# Fitting a nanobody to the strands and loops of an archaeal PLAT domain

The surface this nanobody covers is a patch of β-strands and their neighbouring loops on a PLAT domain-containing protein from a Candidatus Bathyarchaeota archaeon. The strands offer valine and leucine side chains alongside a glutamate and an arginine, while the loops add an aspartate and a proline-rich stretch.

Target sequence: MKTMVFNVVKVVRVEPGAELDGTVYDQWLHIEYDGCKASIFDQMMIAPEHASGELHELKISVMATSVEPANGQASGISGNRFTGKIVAVRESDGLFDHLLDIHGLRIHLVDTKQHPVGEYLAVKGRLDLNDIQSPSPNTWTTV

Starting nanobody, 113 residues: EVQLVESGGGVVQPGGSLRLSCVASRIDIRLLTMAWYRQTPGNQRDWLATITIRGTIYYADSVKGRFTVSRDNAKNTVYLQMNSLRPEDTALYYCRDYQYDYWGQGTLVTVSS

The predicted pose of the binder on its target:
Amino acid sequence: MKTMVFNVVKVVRVEPGAELDGTVYDQWLHIEYDGCKASIFDQMMIAPEHASGELHELKISVMATSVEPANGQASGISGNRFTGKIVAVRESDGLFDHLLDIHGLRIHLVDTKQHPVGEYLAVKGRLDLNDIQSPSPNTWTTV
Amino acid sequence: EVQLVESGGGVVQPGGSLRLSCVASRIDIRLLTMAWYRQTPGNQRDWLATITIRGTIYYADSVKGRFTVSRDNAKNTVYLQMNSLRPEDTALYYCRDYQYDYWGQGTLVTVSS
């Protein structure tokens, strides 16, 4: 059973990240989902360059630098700030994997503290790409 | 556990129409991104359409303009309305839920004269 959920998004652009002596070693996916935009960090460069302009299925987590209750705020993304509603929680190995819904985008927040389902959180951090595939994966393999 | 059951398949002539249903149990479809796929013998499943949690709908180019996805939250059901059917639409049709990655058993659509 898979532990992370896929999001169906349009990858608008794959942007090269850090570069040293002409070698790029990470990248960013700029995505559109349900009329909203987000930027997803691809540390391991698992997204192919031809992903631009195409519909993809993404598994996404947040590398949080802060997590606080959000009281009455609408779900959304503004820069490195994410506000969303916890829709599921799973415990594993003393950690809590929260599924955070941000305007229809489902991201995983792993924390040592359990936040209850239904709570809105305000999170600062970076969205990280954990997996990417096409909706019709005709034995397509990332190398 | 979530269970998805497809129905509405059958035999139809080219140019005809069918509506497929995918009934979900033990989960509210308002909480799910759902998709329709189809499969022909010897091939992997082909994506057809997705309806997101917030109601945005995406279609594969091969079916855009002919197929329409909708949902009925009161019946916990997602529909695939298929119009202007062609022989190449003959396949086993599946629905899929993206949160738990469950698939239904499939419903067979045959388009032939």

Every structure and binding outcome here comes from computation, not from experiment. Residues are numbered sequentially along each chain, without an antibody numbering scheme. Each candidate is compared with the parent sequence, meaning the best design so far.

## CDR2 facing target V8 and D34

The first candidate, T50R in CDR2, ranks lower than the starting nanobody. Binder T50 rests against target V8, and with arginine the complex has no reliable predicted arrangement. A long, charged side chain is probably hard to accommodate against this small hydrophobic residue.

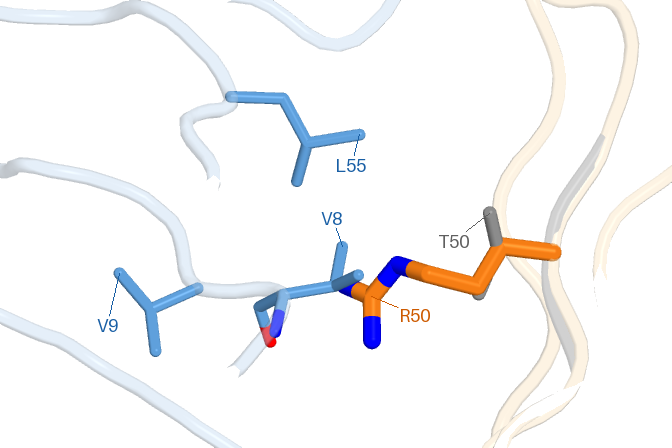
T50R laid onto the parent's pose, with the old side chain gray, the new one orange, and target V8, V9 and L55 blue. In every panel, a dashed line is a polar contact in that particular model; a bond that most other predictions lack is treated as absent in the text.

Combining R54Y in CDR2 with Y102F in CDR3 is predicted to impair binding. In the parent, binder R54 lies against target D34, H103 and G104, while binder Y102 makes no consistent contact. Removing a positive charge beside an aspartate could be costly, but the candidate cannot be placed with confidence, and neither mutation is tested alone.

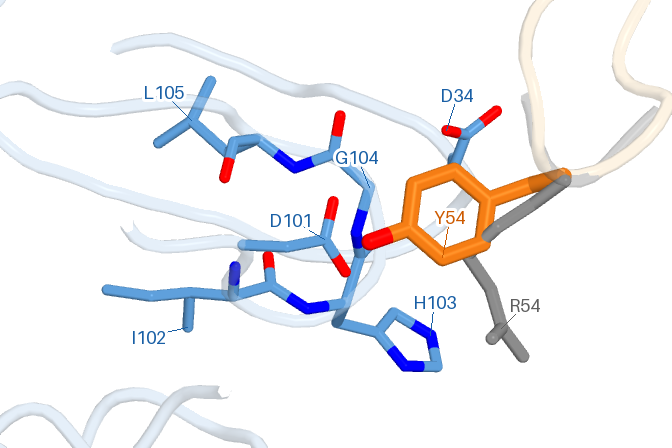
R54Y laid onto the parent's pose, near target D34, H103 and G104.

## CDR3 and CDR2 around target V8

With Y98V in CDR3, predicted affinity increases greatly. The tyrosine contacts target F6, V8 and E57 and hydrogen bonds to E57. Valine keeps only the packing against V8 and E57, and the nanobody shifts on the target. Binder Q99 gains a backbone-to-backbone hydrogen bond with target F6, binder T33 meets target V8, and binder Y100 meets target V5. In exchange, binder L31 loses its backbone hydrogen bond to target R106, and binder Q99 leaves target L99.

The smaller side chain seems to let CDR3 settle close enough to pair with the target's main chain. Y98V is carried forward.

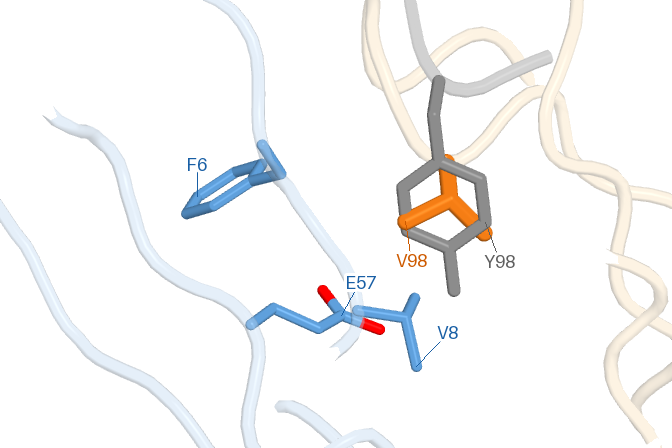
Y98V beside target F6, V8 and E57.

T52N in CDR2 ranks lower than this new parent. Threonine and asparagine both hydrogen bond to target D34, and binder R54 even gains a salt bridge to that aspartate. However, binder V98 loses contact with target V8, which suggests that the added polar interaction does not repay the lost hydrophobic packing.

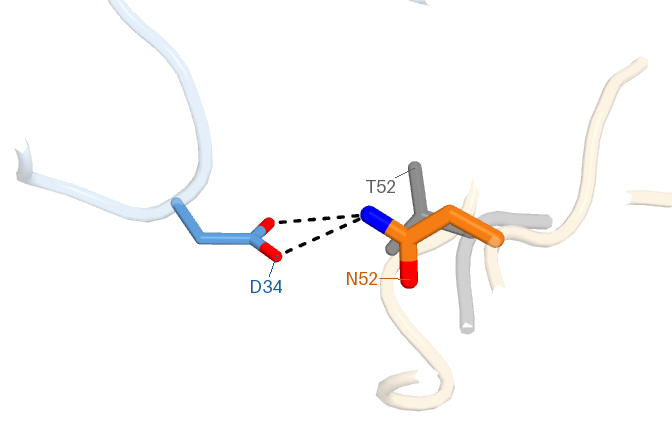
T52N beside target D34.

V98F is predicted to impair binding severely. Valine sits against target V8 and E57, whereas the phenylalanine candidate finds no dependable binding position. Since both aromatic residues rank far below valine, bulk is the likely problem at binder position 98. Phenylalanine also lacks the hydroxyl that lets tyrosine bond to target E57.

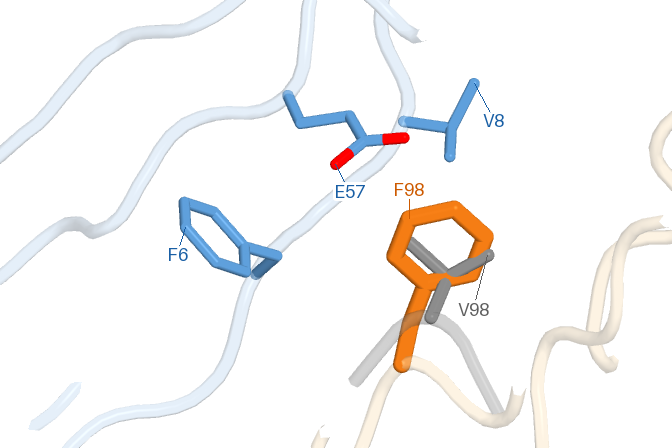
V98F laid onto the parent's pose, with target F6, V8 and E57.

## CDR3 and CDR1 along target F6 and R106

Q99Y in CDR3 is predicted to improve binding. Both residues touch target V5 and pair with the backbone of target F6. Glutamine hydrogen bonds to target R106, while tyrosine packs against that arginine and hydrogen bonds to the backbone of target G104. An aromatic ring offers a broad surface for an arginine to lie on, and the hydroxyl supplies a polar tip, which may explain the fit.

Elsewhere, binder L31 recovers its backbone bond to target R106 and binder D101 meets target F6. Binder I53 and R54 lose their contacts with target R106 and G104, respectively. Q99Y joins the parent sequence.

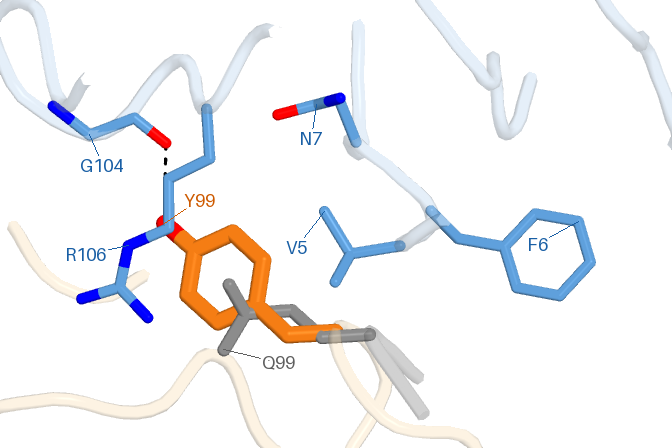
Q99Y among target V5, F6, G104 and R106.

Predicted affinity decreases with Y99F. Phenylalanine preserves the packing against target V5 and R106 and the backbone pairing with F6, but the hydrogen bond to target G104 disappears, as does binder D101's contact with target F6. Only the hydroxyl has been removed, so it appears to be part of tyrosine's advantage.

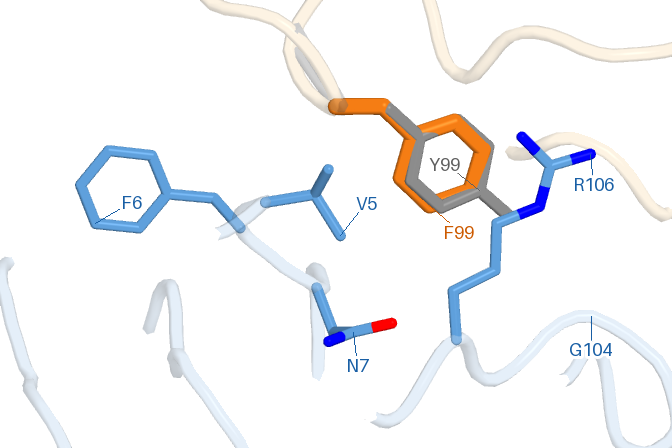
Y99F among target V5, F6, G104 and R106.

The CDR3 mutation D101T ranks about level with the parent and is not kept. The aspartate leans on target F6, which threonine only grazes, so that side-chain contact probably contributes little.

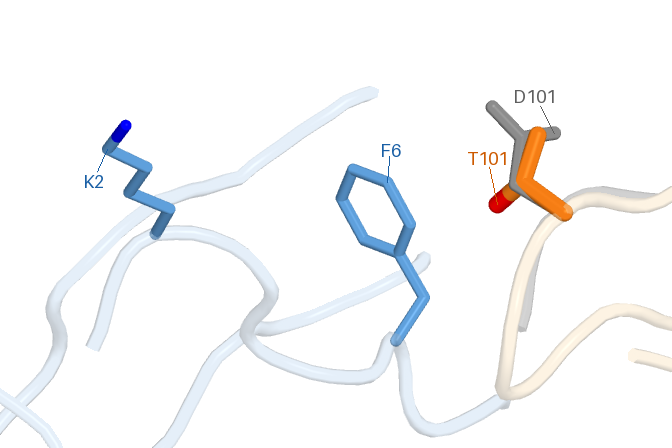
Binder D101T near target K2 and F6.

R30E and L31S, made together in CDR1, rank higher. Binder position 30 has no persistent target contact as either residue, and position 31 keeps its backbone hydrogen bond to target R106. The contacts therefore do not explain the gain. A more negative loop might suit the nearby target arginine, but neither mutation can be credited separately. Both are carried forward.

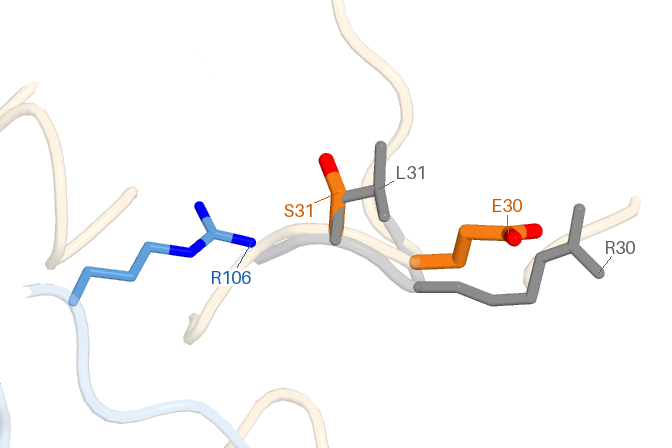
R30E and L31S with target R106.

Y99F, tried on this updated parent, again ranks lower. As before, the ring keeps its packing while the hydrogen bond to target G104 is lost. Binder I53 and R54 now touch G104, binder Q44 moves from target P137 to N138, and binder T52 loses its packing against target D34. Seeing the same result with both versions of CDR1 strengthens the case for the hydroxyl.

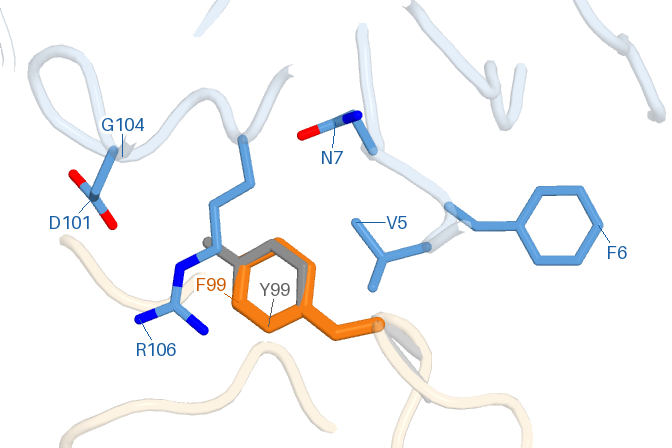
Y99F with target V5, F6, D101, G104 and R106.

## The target's D34 loop and N-terminal stretch

Predicted affinity increases with T52M in CDR2. Threonine touches and hydrogen bonds to target D34. Methionine gives up that bond but packs across target V8, Y33 and D34. The aspartate still has partners, because the backbones of binder R54 and T56 now hydrogen bond to it, and T56 also packs against it. Binder Y58 loses contact with target V8.

Compared with threonine and asparagine, a longer, flexible, nonpolar side chain seems to fill this space better while the loop's backbone satisfies the carboxylate. T52M enters the parent sequence.

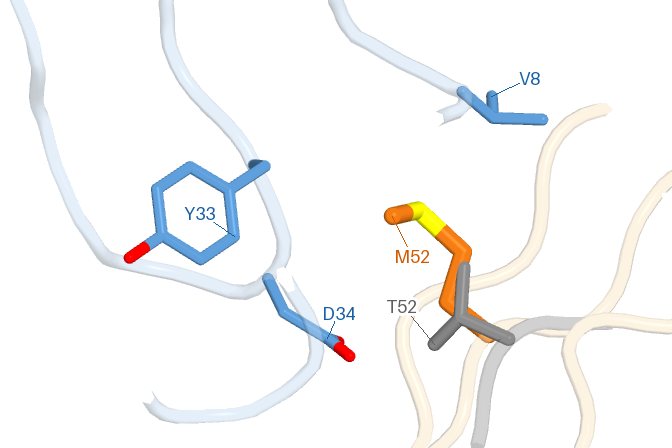
T52M beside target V8, Y33 and D34.

Y99M is predicted to impair binding. Methionine still contacts target V5 and R106 and pairs with the F6 backbone, but like phenylalanine it makes no hydrogen bond to target G104. Binder Y100 also loses target L99, and binder D101 loses target F6. Nonpolar packing alone again seems insufficient to replace tyrosine.

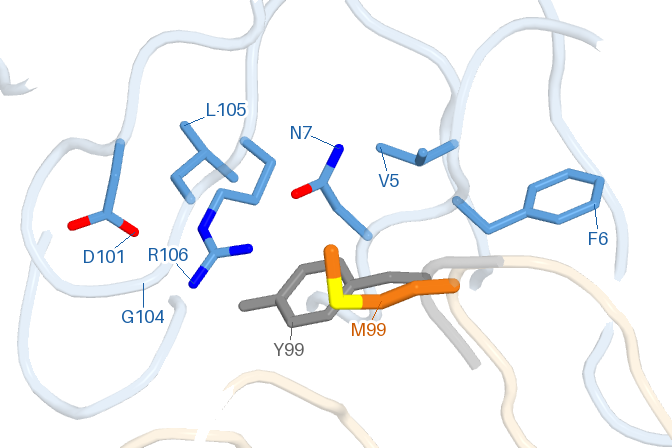
Y99M among target V5, F6, G104 and R106.

Pairing R54K in CDR2 with Y100S in CDR3 leaves predicted affinity essentially unchanged. Lysine reproduces arginine's backbone hydrogen bond to target D34 and its packing against D34 and H103. Serine gives up tyrosine's contacts with target V5 and L99 and merely brushes target K2. Both positions look tolerant, although opposing effects could be cancelling. The parent stays as it is.

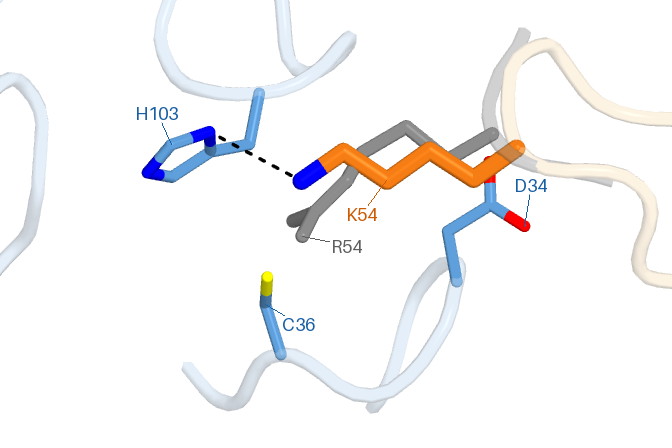
R54K near target D34, C36 and H103.

D101S ranks about the same as the parent and is not adopted. Serine, like threonine earlier, hardly reaches target F6, supporting the view that binder D101's packing there is dispensable.

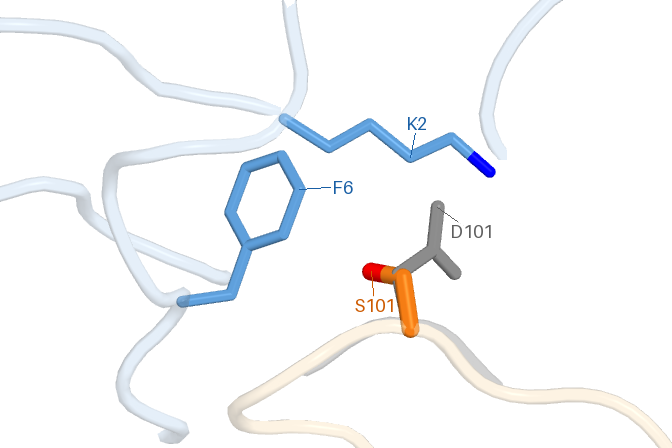
Binder D101S near target K2 and F6.

## Binder aromatics at target L55 and R106

The candidate with Y58A in CDR2 and Y99W in CDR3 ranks far lower. Alanine still touches target L55, though it has much less surface to offer than tyrosine. Tryptophan keeps the backbone pairing with target F6, adds a hydrogen bond to that backbone, and packs against target G104 and R106. It loses tyrosine's contact with target V5 and its hydrogen bond to G104.

Binder Y37 gains a hydrogen bond to target E57, and binder Y100 trades its packing against target L99 for a hydrogen bond to R106. These new bonds do not rescue the candidate, and the drop cannot be assigned to either mutation alone.

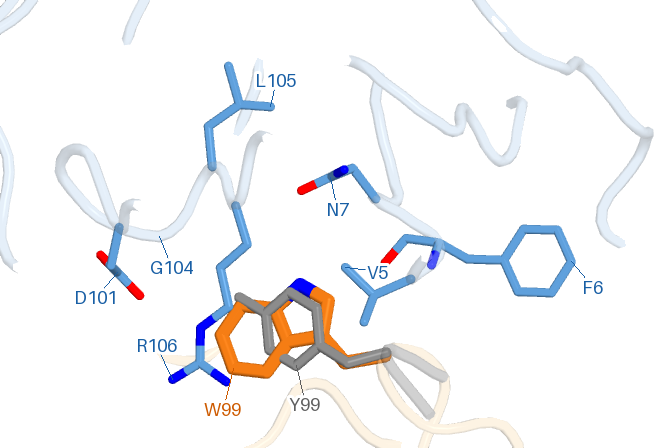
Y99W among target V5, F6, G104 and R106.

With Y58L alone, predicted affinity decreases. Tyrosine and leucine both contact target L55, so the contacts give no clear explanation. The broad aromatic ring may simply cover this surface better.

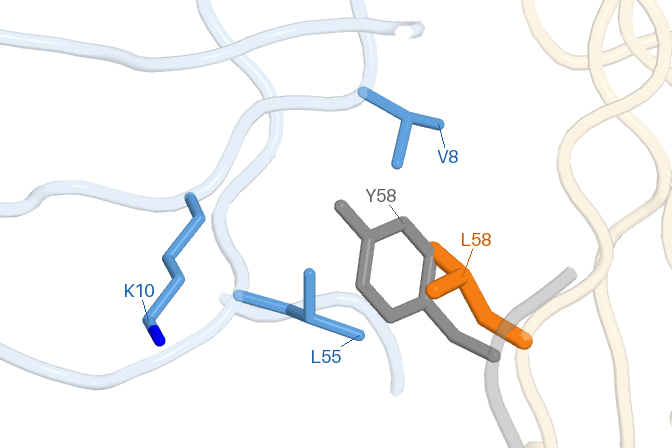
Y58L near target V8, K10 and L55.

## The interface as a whole

The best design carries R30E, L31S, T52M, Y98V and Q99Y. It ranks far higher than the starting nanobody, and its interface is predicted with confidence.

Final sequence: EVQLVESGGGVVQPGGSLRLSCVASRIDIESLTMAWYRQTPGNQRDWLATIMIRGTIYYADSVKGRFTVSRDNAKNTVYLQMNSLRPEDTALYYCRDVYYDYWGQGTLVTVSS

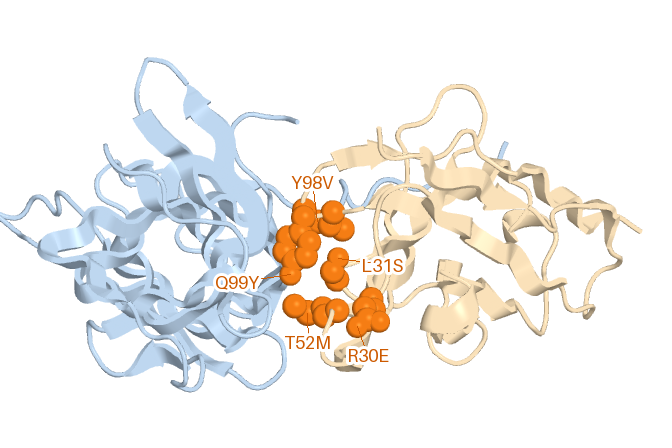
The final complex, with the target pale blue, the binder pale orange, and side chains that differ from the start as orange spheres.

The predictions favor a binder that surrounds target V8 with compact or flexible side chains: threonines at binder positions 33 and 50, methionine at 52 and valine at 98. At binder position 99 they favor tyrosine, which combines backbone pairing with target F6, packing against V5 and R106, and a hydrogen bond to G104. They also favor keeping binder Y58 against target L55, with the CDR2 backbone hydrogen bonding to target D34.

Binder R96 forms a salt bridge with target E57, and framework residues Y37, Q44 and W47 hold the target's P135 to P137 loop, although no candidate tests these positions. Binder positions 54, 100 and 101 appear to tolerate some change, and E30 with S31 is favored as a pair.

The changes to avoid, according to the predictions, are an aromatic ring at binder position 98, arginine at 50, asparagine at 52, leucine at 58, and replacements for Y99 that give up its hydrogen bond to the backbone of target G104.